# Design review: an antibody Fv against a Prosthecochloris 4Fe-4S ferredoxin

Target, the 4Fe-4S ferredoxin from Prosthecochloris: MSDTAKKRRRGRLTVPRKEIAWYPTIEPDACNSCCSCYDFCPKGVFASGEVEGLRRRPKMEVTQPYNCIVLCTACEKVCAAGAISFPKREDFERYVEYYE

Starting heavy (HC) and light (LC) variable domains, numbered sequentially along each chain: VH: QVQLQESGPGLVKPSETLSLTCTVSGFSDDDYSFSWIRQPPGKGLEWIGYINRNGNTYFHSPLKSRVTISVDTSKNQFSLKLSSVTAADTAVYYCAKHERGGGGGGGGGGIIYYWGQGTLVTVSS VL: DIQMTQSPSSLSASVGDRVTITCRASENIDFLLAWYQQKQGKAPKLLLYAAGFLADGVPSRFSGSGSGTDYTLTISSLQPEDFATYFCQHDNPYSSTFGQGTKLEIK

Co-folded model of the target and the binder:
Amino acid sequence: MSDTAKKRRRGRLTVPRKEIAWYPTIEPDACNSCCSCYDFCPKGVFASGEVEGLRRRPKMEVTQPYNCIVLCTACEKVCAAGAISFPKREDFERYVEYYE
Amino acid sequence: QVQLQESGPGLVKPSETLSLTCTVSGFSDDDYSFSWIRQPPGKGLEWIGYINRNGNTYFHSPLKSRVTISVDTSKNQFSLKLSSVTAADTAVYYCAKHERGGGGGGGGGGIIYYWGQGTLVTVSS
Amino acid sequence: DIQMTQSPSSLSASVGDRVTITCRASENIDFLLAWYQQKQGKAPKLLLYAAGFLADGVPSRFSGSGSGTDYTLTISSLQPEDFATYFCQHDNPYSSTFGQGTKLEIK
């Protein structure tokens, strides 16, 4: 019985959030620092990374991976550089239980 | 505490440019992410546009050809210009600041956390 | 643009009632859904974000749920200060859309 059901969205989690490895991965070499993922994510999953040289924008990083909503992929669609990926949805559907 | 104050003329003639400024205070980071939203009297909310922390702007498609949004970080001000106004542009105009956060509250750029009090702009000949 | 349709457009209720307001998006919005409360003559106030997460300072009697295209706001035990107009929003900073609003009145 999971106490995380109250975070819910599409239902409740069957285990604590930290036991679920659902979050985006950013390929640093593909990221163009446009901030789209930061702008979109309501859960604050992303932040700017460390500055490399004074004349370059830092790459986006996943700094709060467990703030990501399980099975959410909204940020992938907004990343024009194609730098964001997610695990297979099918491997994670068992972690979300719908009630009613 | 973050506070936003809209200022500008309350009356604008048809075909002219509506120009508003929002002065922002009480925030301590350099996240200059802001929106303009309007509400015609007695009606619902309509998003106008957004400026992100990098200065990139995004606009409601029907308004895009008439809207300019800009930021002056030295004055903590951001501005709206809407050209070629008609009576349909009569509304209360709100400026808003997006909240940036992690696990403690609202999240990144999609959350409109702080709103100004609003200013009515009437378009009338 | 994604259309957001709220239901009902208005309702009357008594203090202590449980109230449910729905919001339907014209296509999947991936939990990018916020709820706002607006009292007459005032700016909107954020209640919920990401479909069901409470904004800071919002009482726990407010809750949200839903996924895909269908979302709900629930007030579990209505208080006198809850009489207001409620808006849902597709919480997309690049192309945001609000529902038309639901006016909640005292019975």

Every structure and binding outcome here was predicted, and nothing was measured.

## The loops around target D39 and F40

The first mutant carried LC Y94F, in CDR-L3. The original tyrosine hydrogen-bonded to target D39 and packed against D39 and F40. In the predictions, this mutant looked like an improvement. The phenylalanine gave up the hydrogen bond but kept the packing and extended it to target S36. Elsewhere, LC P93 lost touch with target D39, and LC S65 met target R10. The ring probably mattered more than the hydroxyl, which is costly to bury unless its hydrogen bond is well placed. The Y94F mutant became the baseline.

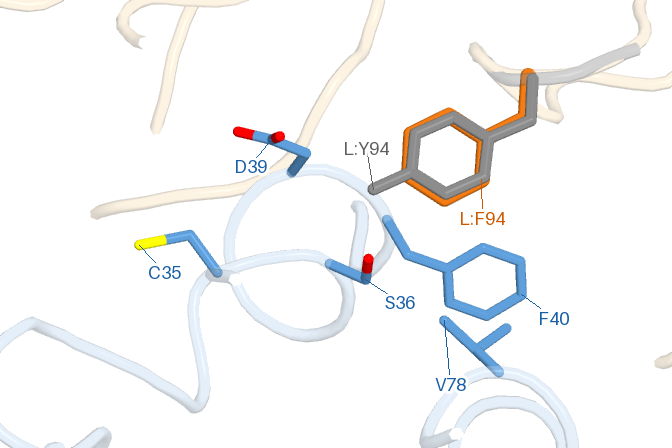
LC Y94F near target S36, D39 and F40, with the old side chain in gray, the new one in orange and target residues in blue. In every panel, a dashed line is a polar contact in that particular model; the text goes by what most predictions agree on, which may be fewer bonds.

HC Y50W changed a CDR-H2 tyrosine that had hydrogen-bonded to target D39 in the starting design but only grazed it in the baseline. With this substitution, the binder was predicted to grip the target far worse. No reliable pose emerged, so there were no new contacts to inspect. The broader indole may have been hard to fit among the neighboring binder loops. The tyrosine stayed.

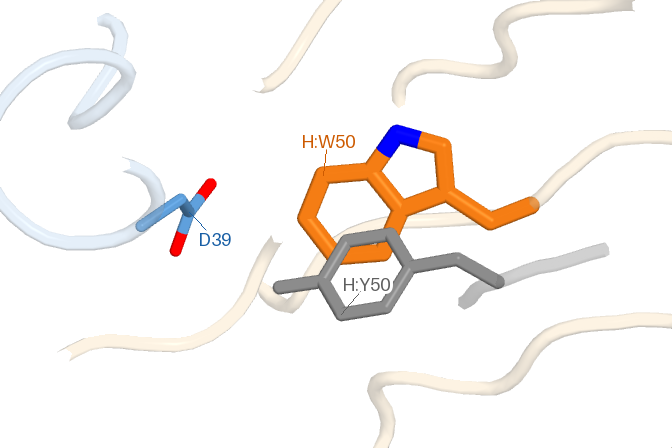
HC Y50W beside target D39.

HC N52F, in the same loop, replaced an asparagine that hydrogen-bonded to target D39 and packed against it. In the model, the binder appeared to bind much less tightly. The mutant could not be placed on the target with confidence. An asparagine amide can donate a hydrogen bond to a carboxylate, whereas a phenyl ring cannot, so the substitution probably deprived D39 of a partner while crowding it. The asparagine was kept.

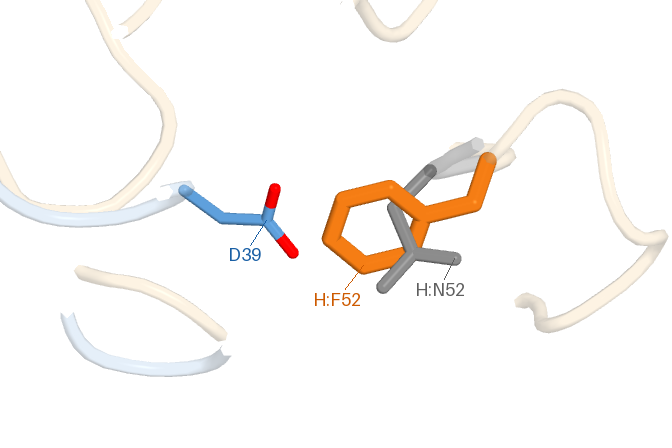
HC N52F beside target D39, with the mutant laid onto the baseline pose.

LC P93A altered the CDR-L3 proline that rested against target F40. Given this substitution, the mutant was expected to fall far short of the baseline in binding. It also yielded no dependable pose. Proline offers a compact nonpolar surface to an aromatic ring and restricts its own backbone, and alanine would have weakened both effects. The proline remained, as it may have been holding LC N92 and F94 in position on either side.

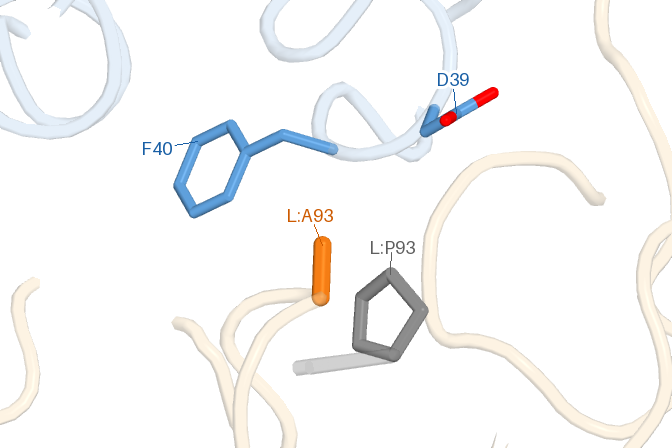
LC P93A near target D39 and F40.

## CDR-L2 and the glycine run of CDR-H3

LC A50W put a large aromatic side chain in CDR-L2, where the baseline's alanine packed against target K43. Relative to the baseline, it lowered the predicted affinity. The tryptophan reached target F40, P42, I69 and C72, but the pose shifted. LC D30 came away from target A74, LC L32 from P42 and LC S65 from R10. On the other chain, HC D31 gained packing on target Y38, and HC Y50 regained its hydrogen bond to D39.

The indole suited the nonpolar patch chemically, but it seemed to claim space at the expense of CDR-L1. A side chain can gain contacts of its own and still leave the interface as a whole worse off. The alanine was retained.

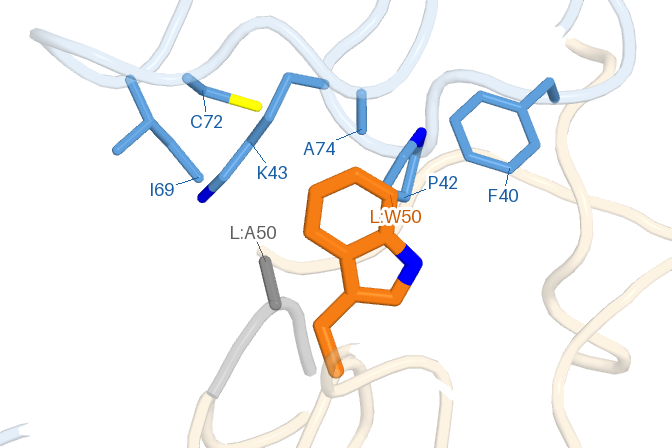
LC A50W among target F40, P42, K43, I69, C72 and A74.

HC G106D introduced a charge into the glycine run of CDR-H3, at a position with no consistent target contact. On the computed evidence, this mutant looked like a wash. The aspartate found no steady partner either, yet the pose moved. The backbone hydrogen bonds from HC G109 to target Y38 and from HC G110 to target D39 disappeared, while HC D31 packed on Y38 and HC Y50 hydrogen-bonded to D39. Those gains and losses may have roughly canceled, and the substitution was not carried forward.

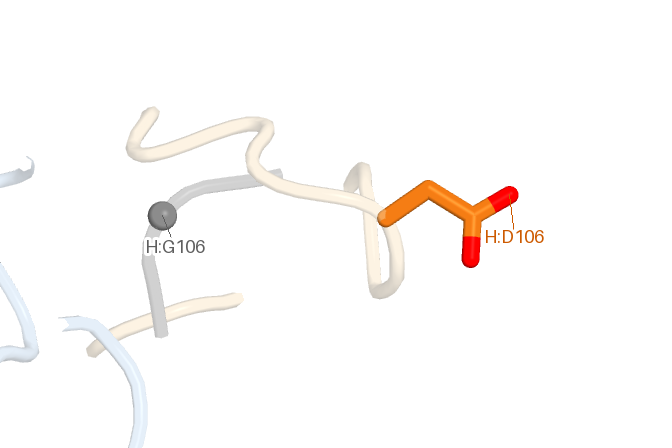
HC G106D, with the baseline laid onto the new pose and no target residue close enough to be drawn.

## The light chain over target F40 and P42

LC P93Y exchanged the proline lying against target F40 for a larger ring with a hydroxyl. The binder was predicted to grip the target worse. The tyrosine still packed on F40, added target S36 and V78, and hydrogen-bonded to S36, but the binder sat differently. HC N52 lost its hydrogen bond to target D39, and the backbone bonds from HC G109 and G110 were lost too.

HC R53 formed a salt bridge with target D39, although HC D31 also brought a like charge near it. The local gains apparently did not pay for disturbing the heavy chain's hydrogen bonds. As with alanine, losing the proline's backbone restraint may have contributed, and the baseline stood.

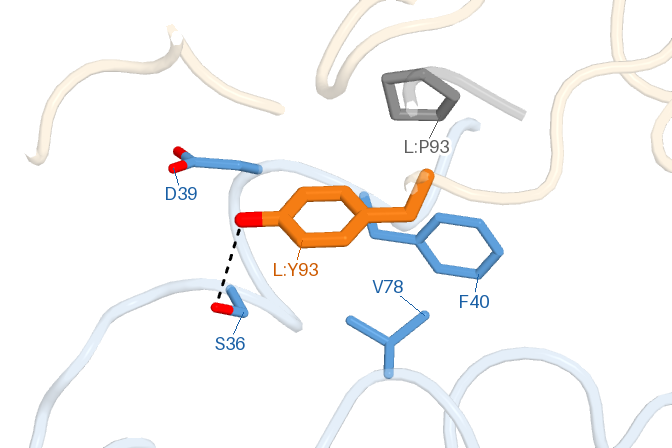
LC P93Y near target S36, D39, F40 and V78, with the baseline laid onto the new pose.

LC L32I swapped a CDR-L1 leucine, which packed on target F40, P42 and A74, for its isomer. With this substitution, the modeled binder appeared to bind more tightly. The isoleucine touched the same residues, and HC G109 lost its backbone hydrogen bond to target Y38, so the contacts did not explain the gain. Branching closer to the backbone may simply have fitted this nonpolar surface better. The mutant carrying both LC Y94F and LC L32I became the baseline.

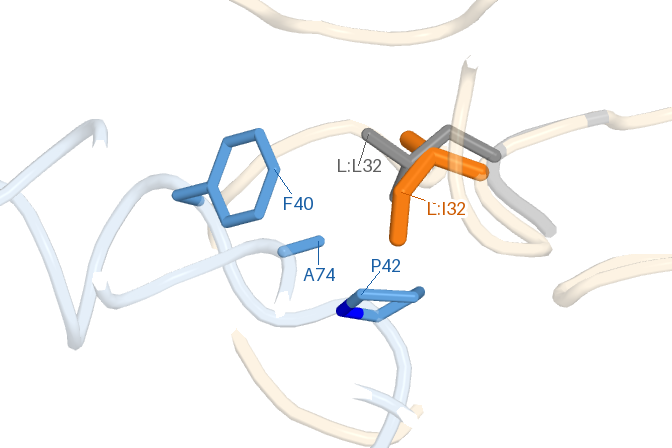
LC L32I against target F40, P42 and A74.

LC P93K placed a long, positively charged side chain where the proline still packed on target F40. The mutant was expected to fall well below the baseline in binding. No convincing pose was found. Although target D39 offered a negative charge nearby, a flexible lysine was probably a poor substitute for a rigid nonpolar ring against F40. With small, aromatic and charged replacements all faring worse, the proline's particular shape seemed to matter, and it stayed.

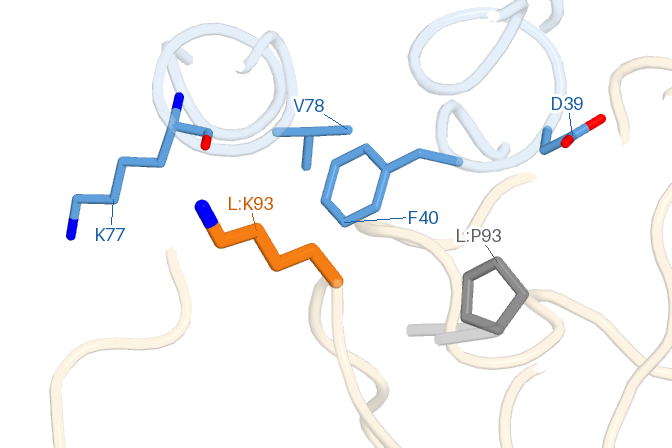
LC P93K near target D39, F40, K77 and V78, with the mutant laid onto the baseline pose.

## CDR-H2 beside target Y38 and D39

HC Y50W was tried again, now with LC I32 present. The tyrosine still made only glancing contact with target D39. Against this baseline, the substitution sharply lowered the predicted affinity. This time there was a pose to examine, and the tryptophan did no more than brush D39. LC F94 lost its packing on target S36, D39 and F40, while HC R53 picked up target C35 and LC P93 picked up target V78. The indole may have displaced LC F94, which suggested that a residue with little target contact could still control the fit of its neighbors. The tyrosine was again kept.

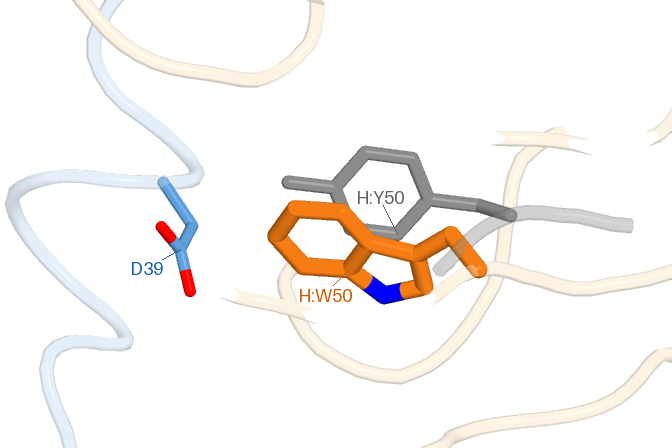
HC Y50W beside target D39, in the design carrying LC I32.

HC R53L replaced an arginine that packed along target Y38 and hydrogen-bonded to target S48. The binder's predicted grip on the target was much worse. The mutant had no trustworthy pose. Arginine can lay its long side chain against an aromatic ring and still reach a polar partner with its tip. Leucine kept nonpolar bulk but lacked the reach, the charge and the hydrogen-bond donors, any of which may have been needed. The arginine remained.

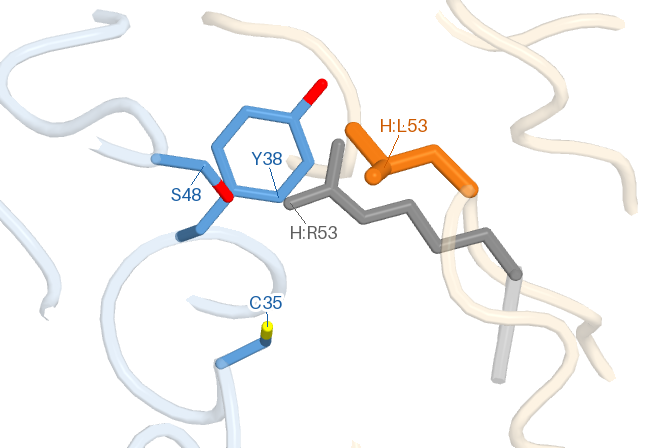
HC R53L near target C35, Y38 and S48.

## CDR-L3 along the target helix

LC F94S removed the ring that packed on target S36, D39 and F40. In the prediction, the binder appeared to bind less tightly. The serine only skimmed target A80, and the pose shifted. HC N52 lost its hydrogen bond to target D39 and moved to C34, HC R53 left Y38 for C35 and came near the like-charged target R57, and HC I111 lost P42. Serine was probably too small to brace the binder against the helix, so the phenylalanine was retained.

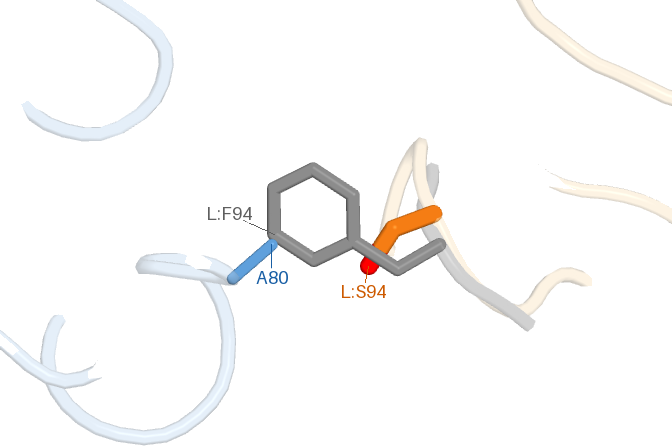
LC F94S near target A80, with the baseline laid onto the new pose.

LC F94Y restored the starting tyrosine in place of the phenylalanine lying on target S36, D39 and F40. Given this substitution, the mutant was expected to trail the baseline in binding by a wide margin. No confident placement was obtained. The direction agreed with the first mutant, again suggesting that the site preferred a ring without a hydroxyl. Tyrosine had supported a pose in the starting design, however, so the penalty may have depended on having LC I32 present. The reversion was dropped.

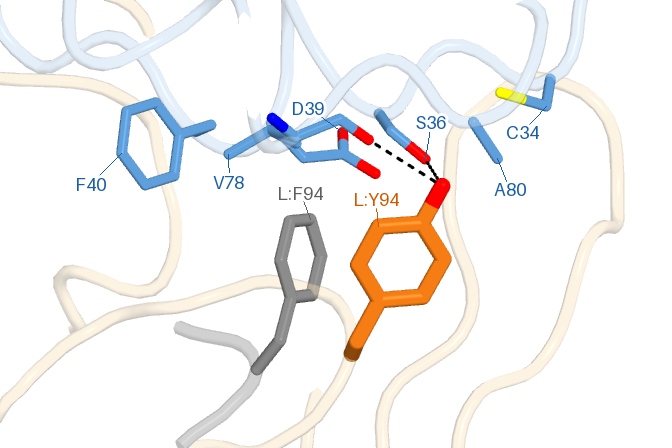
LC F94Y among target C34, S36, D39, F40, V78 and A80.

LC N92F changed another CDR-L3 residue that packed on target F40. In the predictions, this mutant looked like a large step backward. It produced no credible pose. Pairing aromatic rings can be favorable, but F40 was already surrounded by LC I32, P93 and F94, and there may have been no room for another ring. The smaller asparagine stayed.

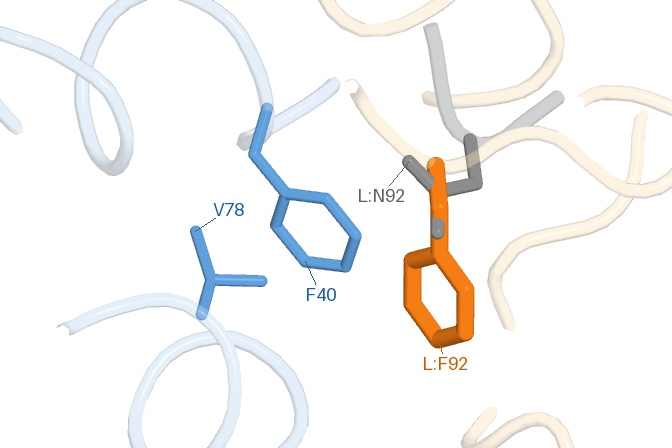
LC N92F near target F40 and V78, with the mutant laid onto the baseline pose.

## The heavy chain's approach to target D39

HC G109A added a methyl group to a CDR-H3 glycine that lightly touched target Y38, D39 and F40. The binder was predicted to grip the target far worse. The model could not settle on a pose. Glycine allows close approach and backbone angles that are unfavorable for alanine, and either could have mattered next to HC G110, whose backbone hydrogen-bonded to target D39. The glycine was kept.

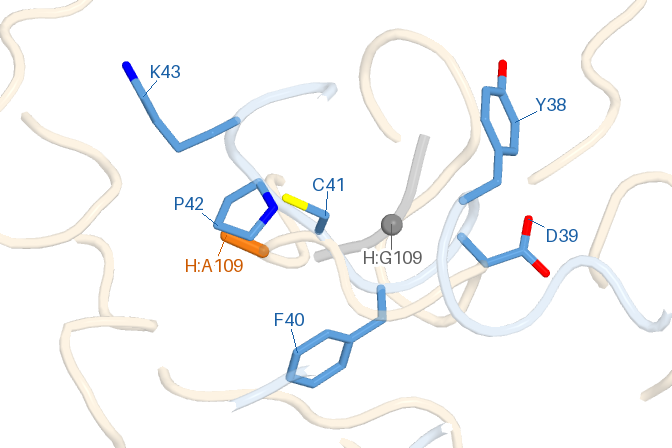
HC G109A near target Y38, D39, F40 and P42, with the mutant laid onto the baseline pose.

HC N52D turned the amide that hydrogen-bonded to target D39 into a carboxylate of similar size. The modeled binder appeared to bind much less tightly. The pose shifted, and the aspartate ended up against target C34. HC R53 left target Y38, packed on C35 and formed a salt bridge with D39, while HC N54 hydrogen-bonded to the backbone of target N32. HC I111 lost target P42, and LC F31 lost target I69.

Repulsion between the carboxylates probably drove the rearrangement. Neither aspartate nor phenylalanine could donate a side-chain hydrogen bond to D39, which fitted the poor outcomes of both. The baseline was unchanged.

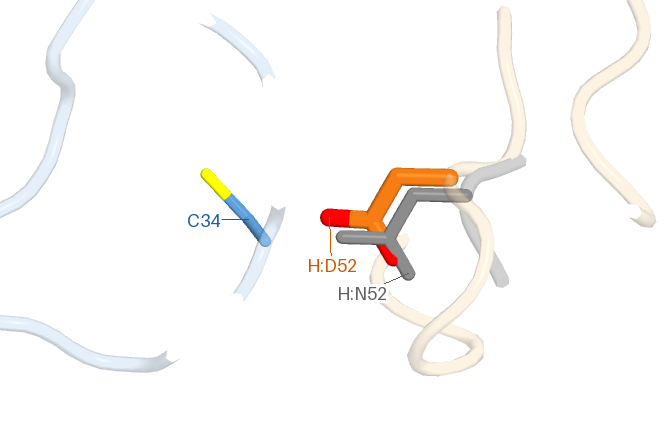
HC N52D near target C34, with the baseline laid onto the new pose.

## What the target wants from a binder

The best design overall carried LC Y94F and LC L32I, with the heavy chain unchanged. It was predicted to bind far better than the starting design, although its interface was modeled with only moderate confidence.

Final sequences: VH: QVQLQESGPGLVKPSETLSLTCTVSGFSDDDYSFSWIRQPPGKGLEWIGYINRNGNTYFHSPLKSRVTISVDTSKNQFSLKLSSVTAADTAVYYCAKHERGGGGGGGGGGIIYYWGQGTLVTVSS VL: DIQMTQSPSSLSASVGDRVTITCRASENIDFILAWYQQKQGKAPKLLLYAAGFLADGVPSRFSGSGSGTDYTLTISSLQPEDFATYFCQHDNPFSSTFGQGTKLEIK

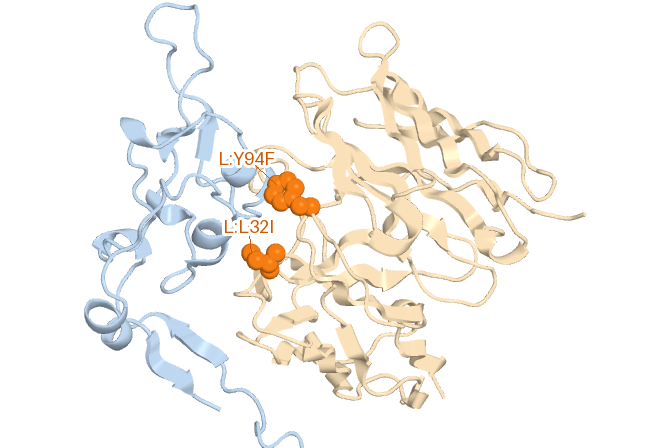
The final complex, with the target in pale blue, the binder in pale orange and the side chains that differ from the start as orange spheres.

The predictions favored close, mostly nonpolar packing by the light chain around target F40 and P42. That meant a plain aromatic ring at LC 94, proline at LC 93, a modest side chain such as asparagine at LC 92, isoleucine at LC 32 and a small residue at LC 50. LC F31 and F53 covered the neighboring surface at target K43, I69 and C72, LC D30 met target A74, and HC I111 lay on target P42, though none of these was varied.

At target Y38 and D39, the predictions favored polar partners from the heavy chain: a neutral hydrogen-bond donor at HC 52, arginine at HC 53 to span Y38 and S48, and glycine at HC 109. In the final model, the HC G110 backbone also hydrogen-bonded to D39, and HC R100 to Y38.

They argued against extra bulk at HC 50, HC 52, LC 50 and LC 92, against a negative charge facing target D39, and against a hydroxyl or a small side chain at LC 94. The favored substitutions were subtle refinements of existing nonpolar contacts, while those that bought new contacts by shifting the pose brought no predicted gain.